User: A proline on one of the target's helices sits beside two acidic residues, offering a small nonpolar ring next to a patch of negative charge. How does a minibinder meet this site on a bacterial DUF1330 domain-containing protein?

Target: MSKYYSVVEVTPSSTDWIPDYIEQVTKLVAKHGGQYLARTGSFDQMEGDREKAALCVIIEWPSKAAALGLMEDSDYAPHFKARSEGAMNHHMFVEAKDDFI

Starting binder: GMSPEAQRAKLAALLAEAKREGKPRSPMEEALRFIGEVHKDAVRAGTKPARRLYQELLRQFFQVFLQ

Computed backbone of the complex, before any changes:
Amino acid sequence: MSKYYSVVEVTPSSTDWIPDYIEQVTKLVAKHGGQYLARTGSFDQMEGDREKAALCVIIEWPSKAAALGLMEDSDYAPHFKARSEGAMNHHMFVEAKDDFI
Amino acid sequence: GMSPEAQRAKLAALLAEAKREGKPRSPMEEALRFIGEVHKDAVRAGTKPARRLYQELLRQFFQVFLQ
């Protein structure tokens, strides 16, 4: 199984959900074998027209199944809902491979 | 209300205090409540500079609390 990455850009439109989200989702990412490679407001948008986000998150997963395991965890569902309603998100999963090698 | 300069200074002070205290949850929540008030002001104003200030303060918050 190849590693997978979550790449997320987040711009909160409300802030009340953030402390619980940070506390609980950090644990849930670890539960499913994820590792934060980045979780920071310190990043540069080098090209493109979209407004720069407030937060960039990169999580490494041991497999796609592990990444999907978080998305399917019932403990995650209320946090996913809170972030979906309280932020603009750009969120994708990326396989750790180079198709040109 | 509070000028953009005063808002930056207030958040900087809240973040500095949080760092001195080892970044416990209560200062995190206080900083976020203040940023939430900045957001409400930005929505009321409806201008790009006001929205960019809100986003700037969020980025500073994340740089402190997500290290």

Model: The binder's second helix covers that proline, the target's Pro19, while its third lies across the neighbouring strands and loops. All structures and outcomes here are computed, and none is confirmed by experiment.

User: What happens with Glu29Asp and Gln63Asn in the binder?

Model: Predicted affinity falls. In the starting design, Glu29 rests against the target's Pro19, and Gln63 lies on its Gly41 and Ser42, hydrogen bonding to the Gly41 backbone. Both substitutions keep the functional group but shorten its reach, which may matter. The candidate has no reliable placement, so the start remains the current lead.

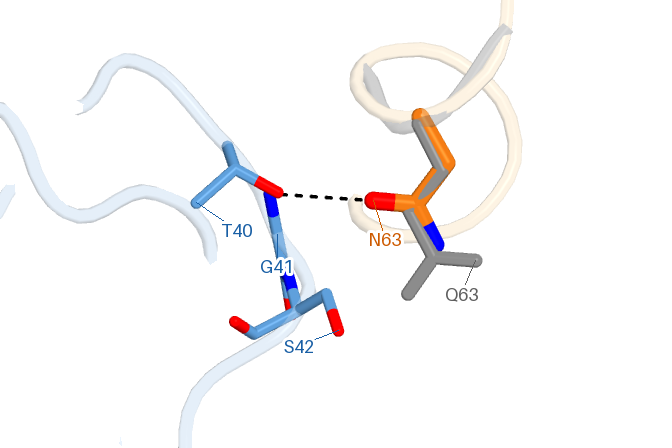
Gln63Asn near the target's Thr40, Gly41 and Ser42, with the old side chain gray, the new one orange and target residues blue. Dashes in these pictures mark polar contacts in a single prediction; only those that persist from model to model count as bonds in the text.

User: What about Leu58Phe with Leu66Asn?

Model: That is a large predicted loss. On the third helix, Leu58 sits against the target's Pro12 and Ala54, and Leu66 against its Ile22, Arg39 and Leu55. Phenylalanine might crowd the first spot, and asparagine is polar for the second, but the binding geometry is too uncertain to say.

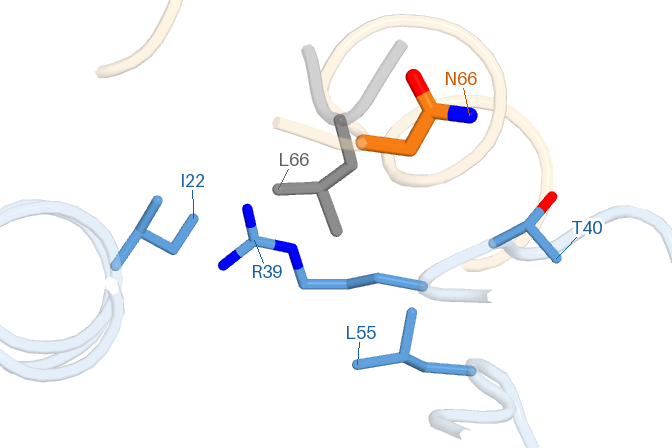
Leu66Asn beside the target's Ile22, Arg39, Thr40 and Leu55.

User: And Ala12Asp with Gly36Ala?

Model: This candidate ranks higher and becomes the current lead. Position 12, in the first helix, has no lasting target contact with either residue, and position 36 only grazes the target's Thr15 before and after. The binder's Arg59 even loses its hydrogen bond to the backbone of the target's Lys52. Contacts do not explain the gain, though alanine may steady the second helix better than glycine.

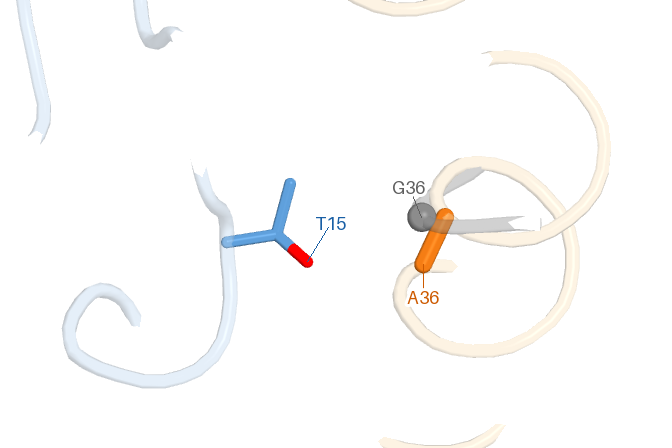
Gly36Ala next to the target's Thr15.

User: How do Tyr54Asp and Leu66Phe fare?

Model: The modelled interface deteriorates sharply, leaving no dependable pose. The binder's Tyr54 hydrogen bonds to the backbone of the target's Pro12, a link aspartate is poorly suited to make. Phenylalanine keeps position 66 nonpolar but adds bulk. Either could be responsible.

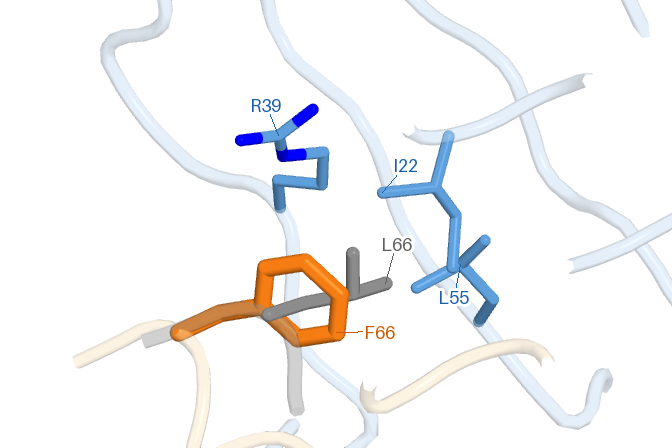
Leu66Phe, laid onto the earlier design's pose, with the target's Ile22, Arg39 and Leu55.

User: What do Arg59Glu and Leu66Ile do?

Model: Predicted affinity drops steeply. The binder's Arg59 lies along the target's Gly41, Lys52 and Ala54 and hydrogen bonds to the Ala53 backbone. Glutamate removes a like charge near Lys52, but cannot donate that bond. Isoleucine, meanwhile, changes the shape at position 66. The new contacts cannot be read with confidence.

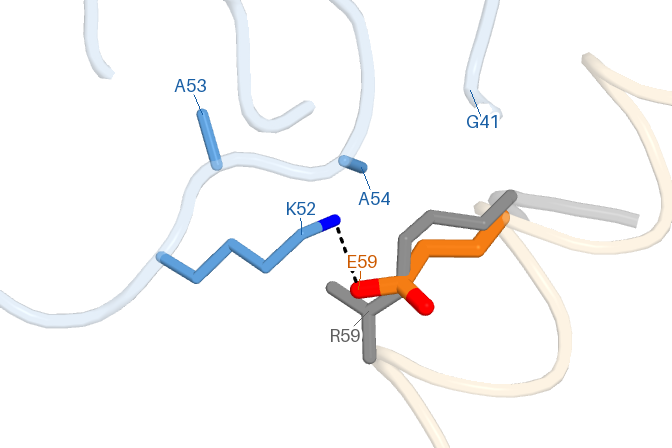
Arg59Glu among the target's Gly41, Lys52, Ala53 and Ala54.

User: Suppose Leu66Ile comes with Glu29Ser instead?

Model: This pair also ranks far lower, with no settled placement. Serine offers less surface than glutamate to the target's Pro19. Isoleucine branches close to the backbone and may fit its Ile22 and Leu55 less well than leucine does. Two losses sharing Leu66Ile make it a suspect without isolating it.

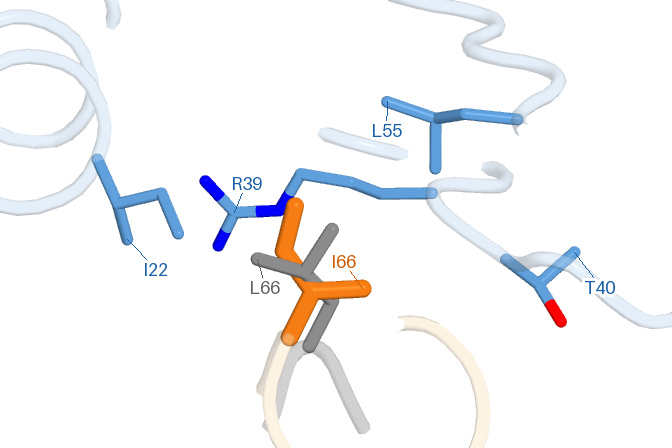
Leu66Ile facing the target's Ile22, Arg39, Thr40 and Leu55.

User: What comes of Gln55Tyr and Leu66Tyr?

Model: Together they are predicted to be very harmful. The binder's Gln55 leans on the target's Glu51 and hydrogen bonds to it, while Leu66 occupies a largely nonpolar patch. A tyrosine ring may be too big at either place, although the complex is modelled too uncertainly to show a clash.

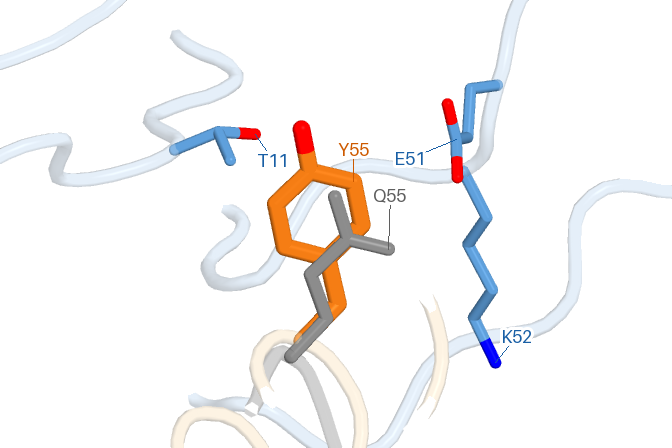
Gln55Tyr near the target's Thr11, Glu51 and Lys52.

User: How about Arg25Glu and Leu58Gln?

Model: The result is a heavy predicted loss. Arg25, on the binder's second helix, covers the target's Pro19 and forms salt bridges with Asp20 and Glu23, where glutamate would presumably be repelled. Glutamine at 58 also brings a polar group to the target's Pro12 and Ala54. No trustworthy pose emerges.

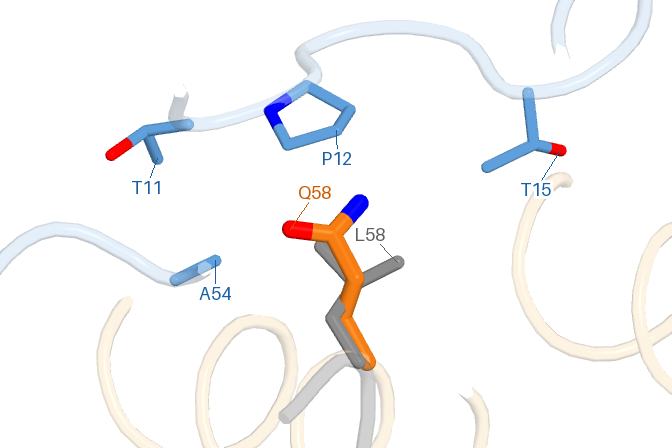
Leu58Gln with the target's Thr11, Pro12, Thr15 and Ala54.

User: And Gln55Ile alone?

Model: Predicted affinity rises greatly, and this becomes the current lead. Isoleucine gives up the hydrogen bond to the target's Glu51 but still lies against that residue, and now also meets its Thr11 and Ala54. Burying their nonpolar parts is probably worth more than a polar bond that must compete with water.

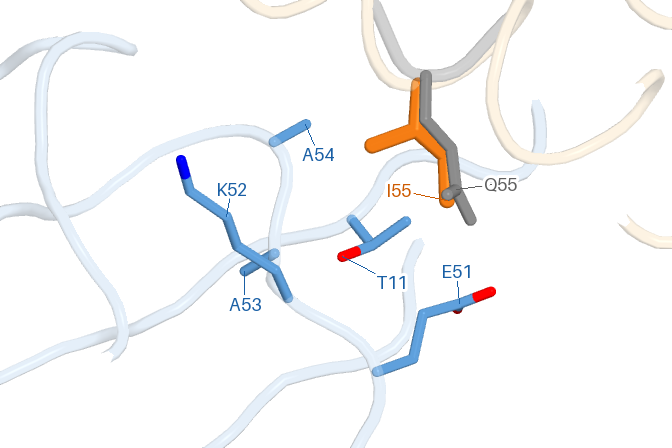
Gln55Ile beside the target's Thr11, Glu51, Lys52, Ala53 and Ala54.

User: What does Val64Phe do?

Model: It ranks lower. Neither side chain at this third-helix position keeps contact with the target, but the binder's Leu66 loses touch with the target's Leu55. The larger ring may shift the end of the helix, which would make the effect indirect.

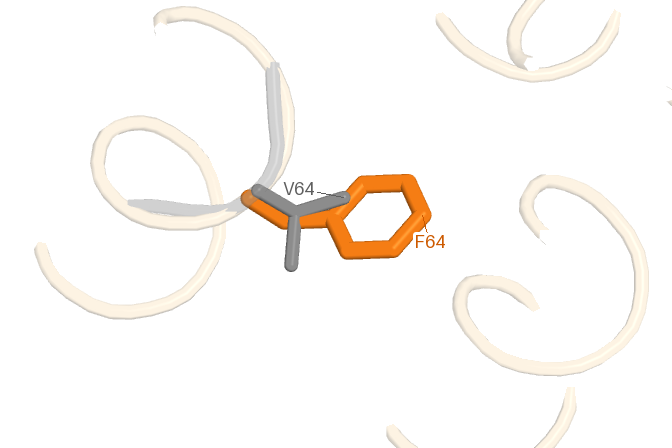
Val64Phe, with no target residue close enough to be drawn.

User: What about Arg25Asp?

Model: The modelled interface deteriorates badly. Arginine's contact with the target's Pro19 and its salt bridges to Asp20 and Glu23 all disappear, and aspartate makes no stable contact in their place. As a lone substitution, it suggests that this acidic patch needs a long, positive partner, which also fits the loss with Arg25Glu.

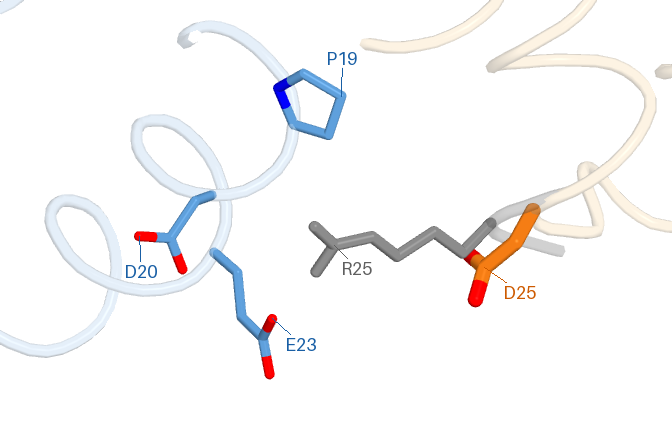
Arg25Asp opposite the target's Pro19, Asp20 and Glu23.

User: And Arg59Gln?

Model: It is predicted to be harmless, with no real gain, so the current lead keeps arginine. Glutamine still lies on the target's Gly41 and Ala54 and hydrogen bonds to the Ala53 backbone. It sheds both the contact with Lys52 and the like charge beside it. Reach and a hydrogen bond donor seem to matter more here than charge.

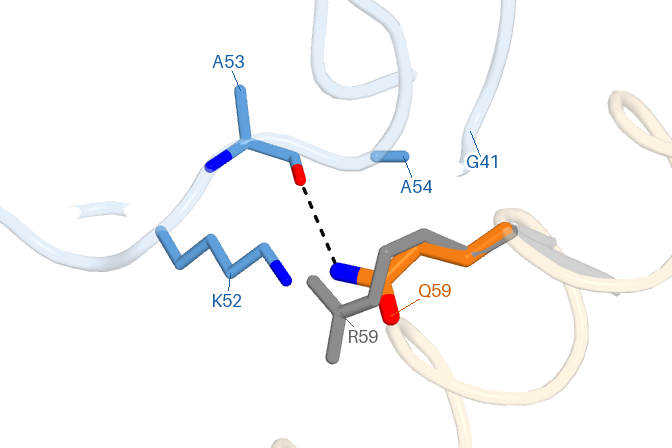
Arg59Gln alongside the target's Gly41, Lys52, Ala53 and Ala54.

User: How do Arg59Tyr and Gln63His compare?

Model: They rank far below the current lead. Rings replace flexible binder side chains that follow the target's loops, Arg59 by Gly41 and Ala53, and Gln63 by Gly41 and Ser42. The stiffer shapes may fit poorly there, but the model cannot place this candidate with confidence.

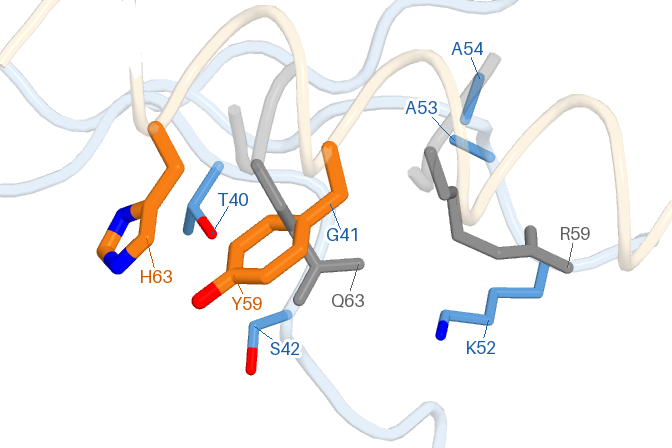
Arg59Tyr and Gln63His near the target's Thr40, Gly41, Ser42, Lys52, Ala53 and Ala54.

User: What happens with Tyr54Glu and Arg59Ser?

Model: Predicted affinity falls a long way. Glutamate only brushes the target's Pro12, without tyrosine's backbone hydrogen bond. Serine just reaches the target's Gly41, giving up the Ala53 bond and the contacts with Lys52 and Ala54. The binder's Arg25 also slips off the target's Pro19. Both substitutions thin the interface, and their shares cannot be separated.

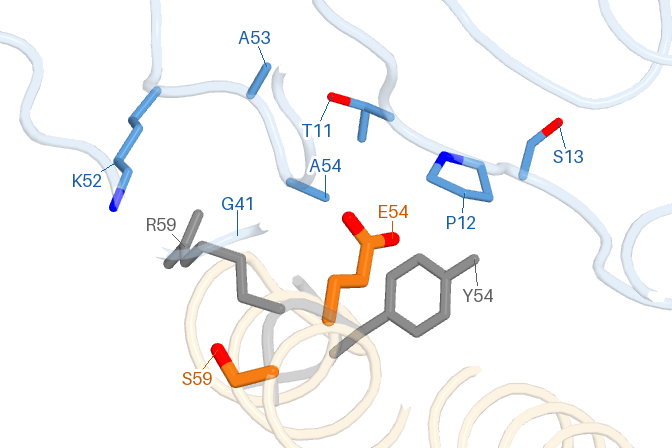
Tyr54Glu and Arg59Ser with the target's Thr11, Pro12, Ser13, Gly41, Lys52, Ala53 and Ala54.

User: And Tyr54Gln with Ile55Lys?

Model: A large predicted loss follows, with no reliable pose. Glutamine may fall short of the target's Pro12 backbone, which tyrosine reaches. Lysine could in principle pair with the target's Glu51, but it replaces isoleucine's compact fit against Thr11 and Ala54 with a flexible, charged chain.

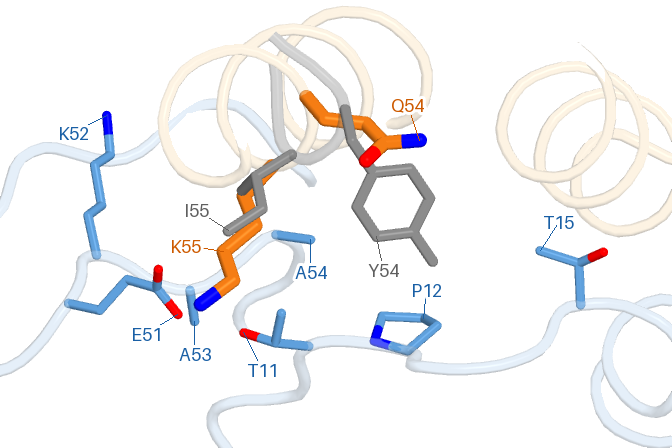
Tyr54Gln and Ile55Lys, laid onto the earlier design's pose, near the target's Thr11, Pro12, Thr15, Glu51, Lys52, Ala53 and Ala54.

User: What about Glu21Lys and Val43Glu?

Model: The pair is predicted to be helpful and becomes the current lead. Neither position 21, in the first helix, nor position 43, in the second, holds a contact with the target before or after. The contacts leave this gain unexplained, and neither substitution can be credited alone.

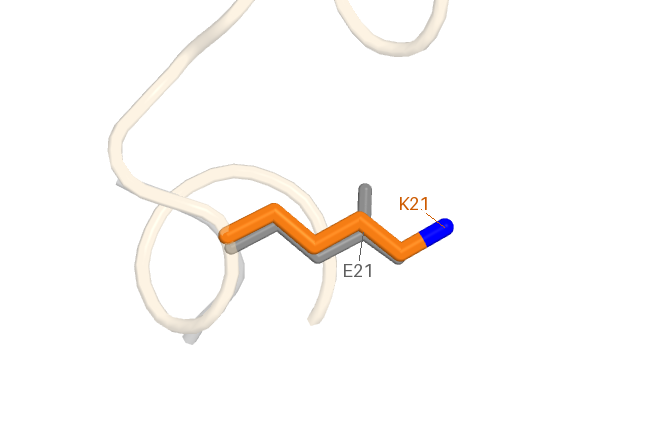
Glu21Lys, with no target residue near enough to be drawn.

User: Which design is best overall?

Model: That candidate, which carries Ala12Asp, Glu21Lys, Gly36Ala, Val43Glu and Gln55Ile. It ranks far above the start, and its interface is predicted with confidence.

Final binder: GMSPEAQRAKLDALLAEAKRKGKPRSPMEEALRFIAEVHKDAERAGTKPARRLYIELLRQFFQVFLQ

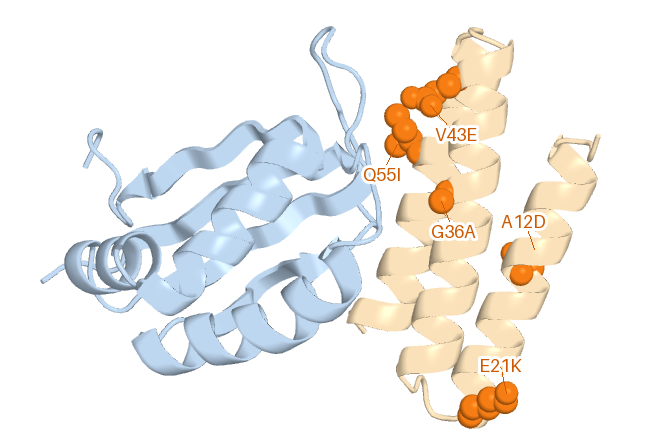
The whole final complex, with the target pale blue, the binder pale orange and side chains that differ from the start as orange spheres.

User: So what does this target want from a binder?

Model: The predictions most clearly favor a long, positive side chain at binder position 25, facing the target's Asp20 and Glu23, and a compact nonpolar one such as isoleucine at 55, against its Thr11, Glu51 and Ala54. At 59 they favor a long, flexible donor for the target's Ala53 backbone, either arginine or glutamine.

The modelled nonpolar core sets the binder's Met28, Leu32, Leu58, Phe62 and Leu66 against the target's Pro12, Ile18, Pro19, Ile22, Ala54 and Leu55. Around it, the binder's His39 and Tyr54 hydrogen bond to the target backbone, Arg51 pairs with the target's Glu51, and Gln63 covers the target's Gly41 and Ser42. Met28, Leu32, His39, Arg51 and Phe62 are never varied, so only their contacts speak for them.

The predictions argue against an acidic residue at binder position 25 and a bulky ring at 64. They also favor keeping Tyr54, Leu58, Gln63 and Leu66, with less certainty, since every losing substitution at those positions comes paired with another.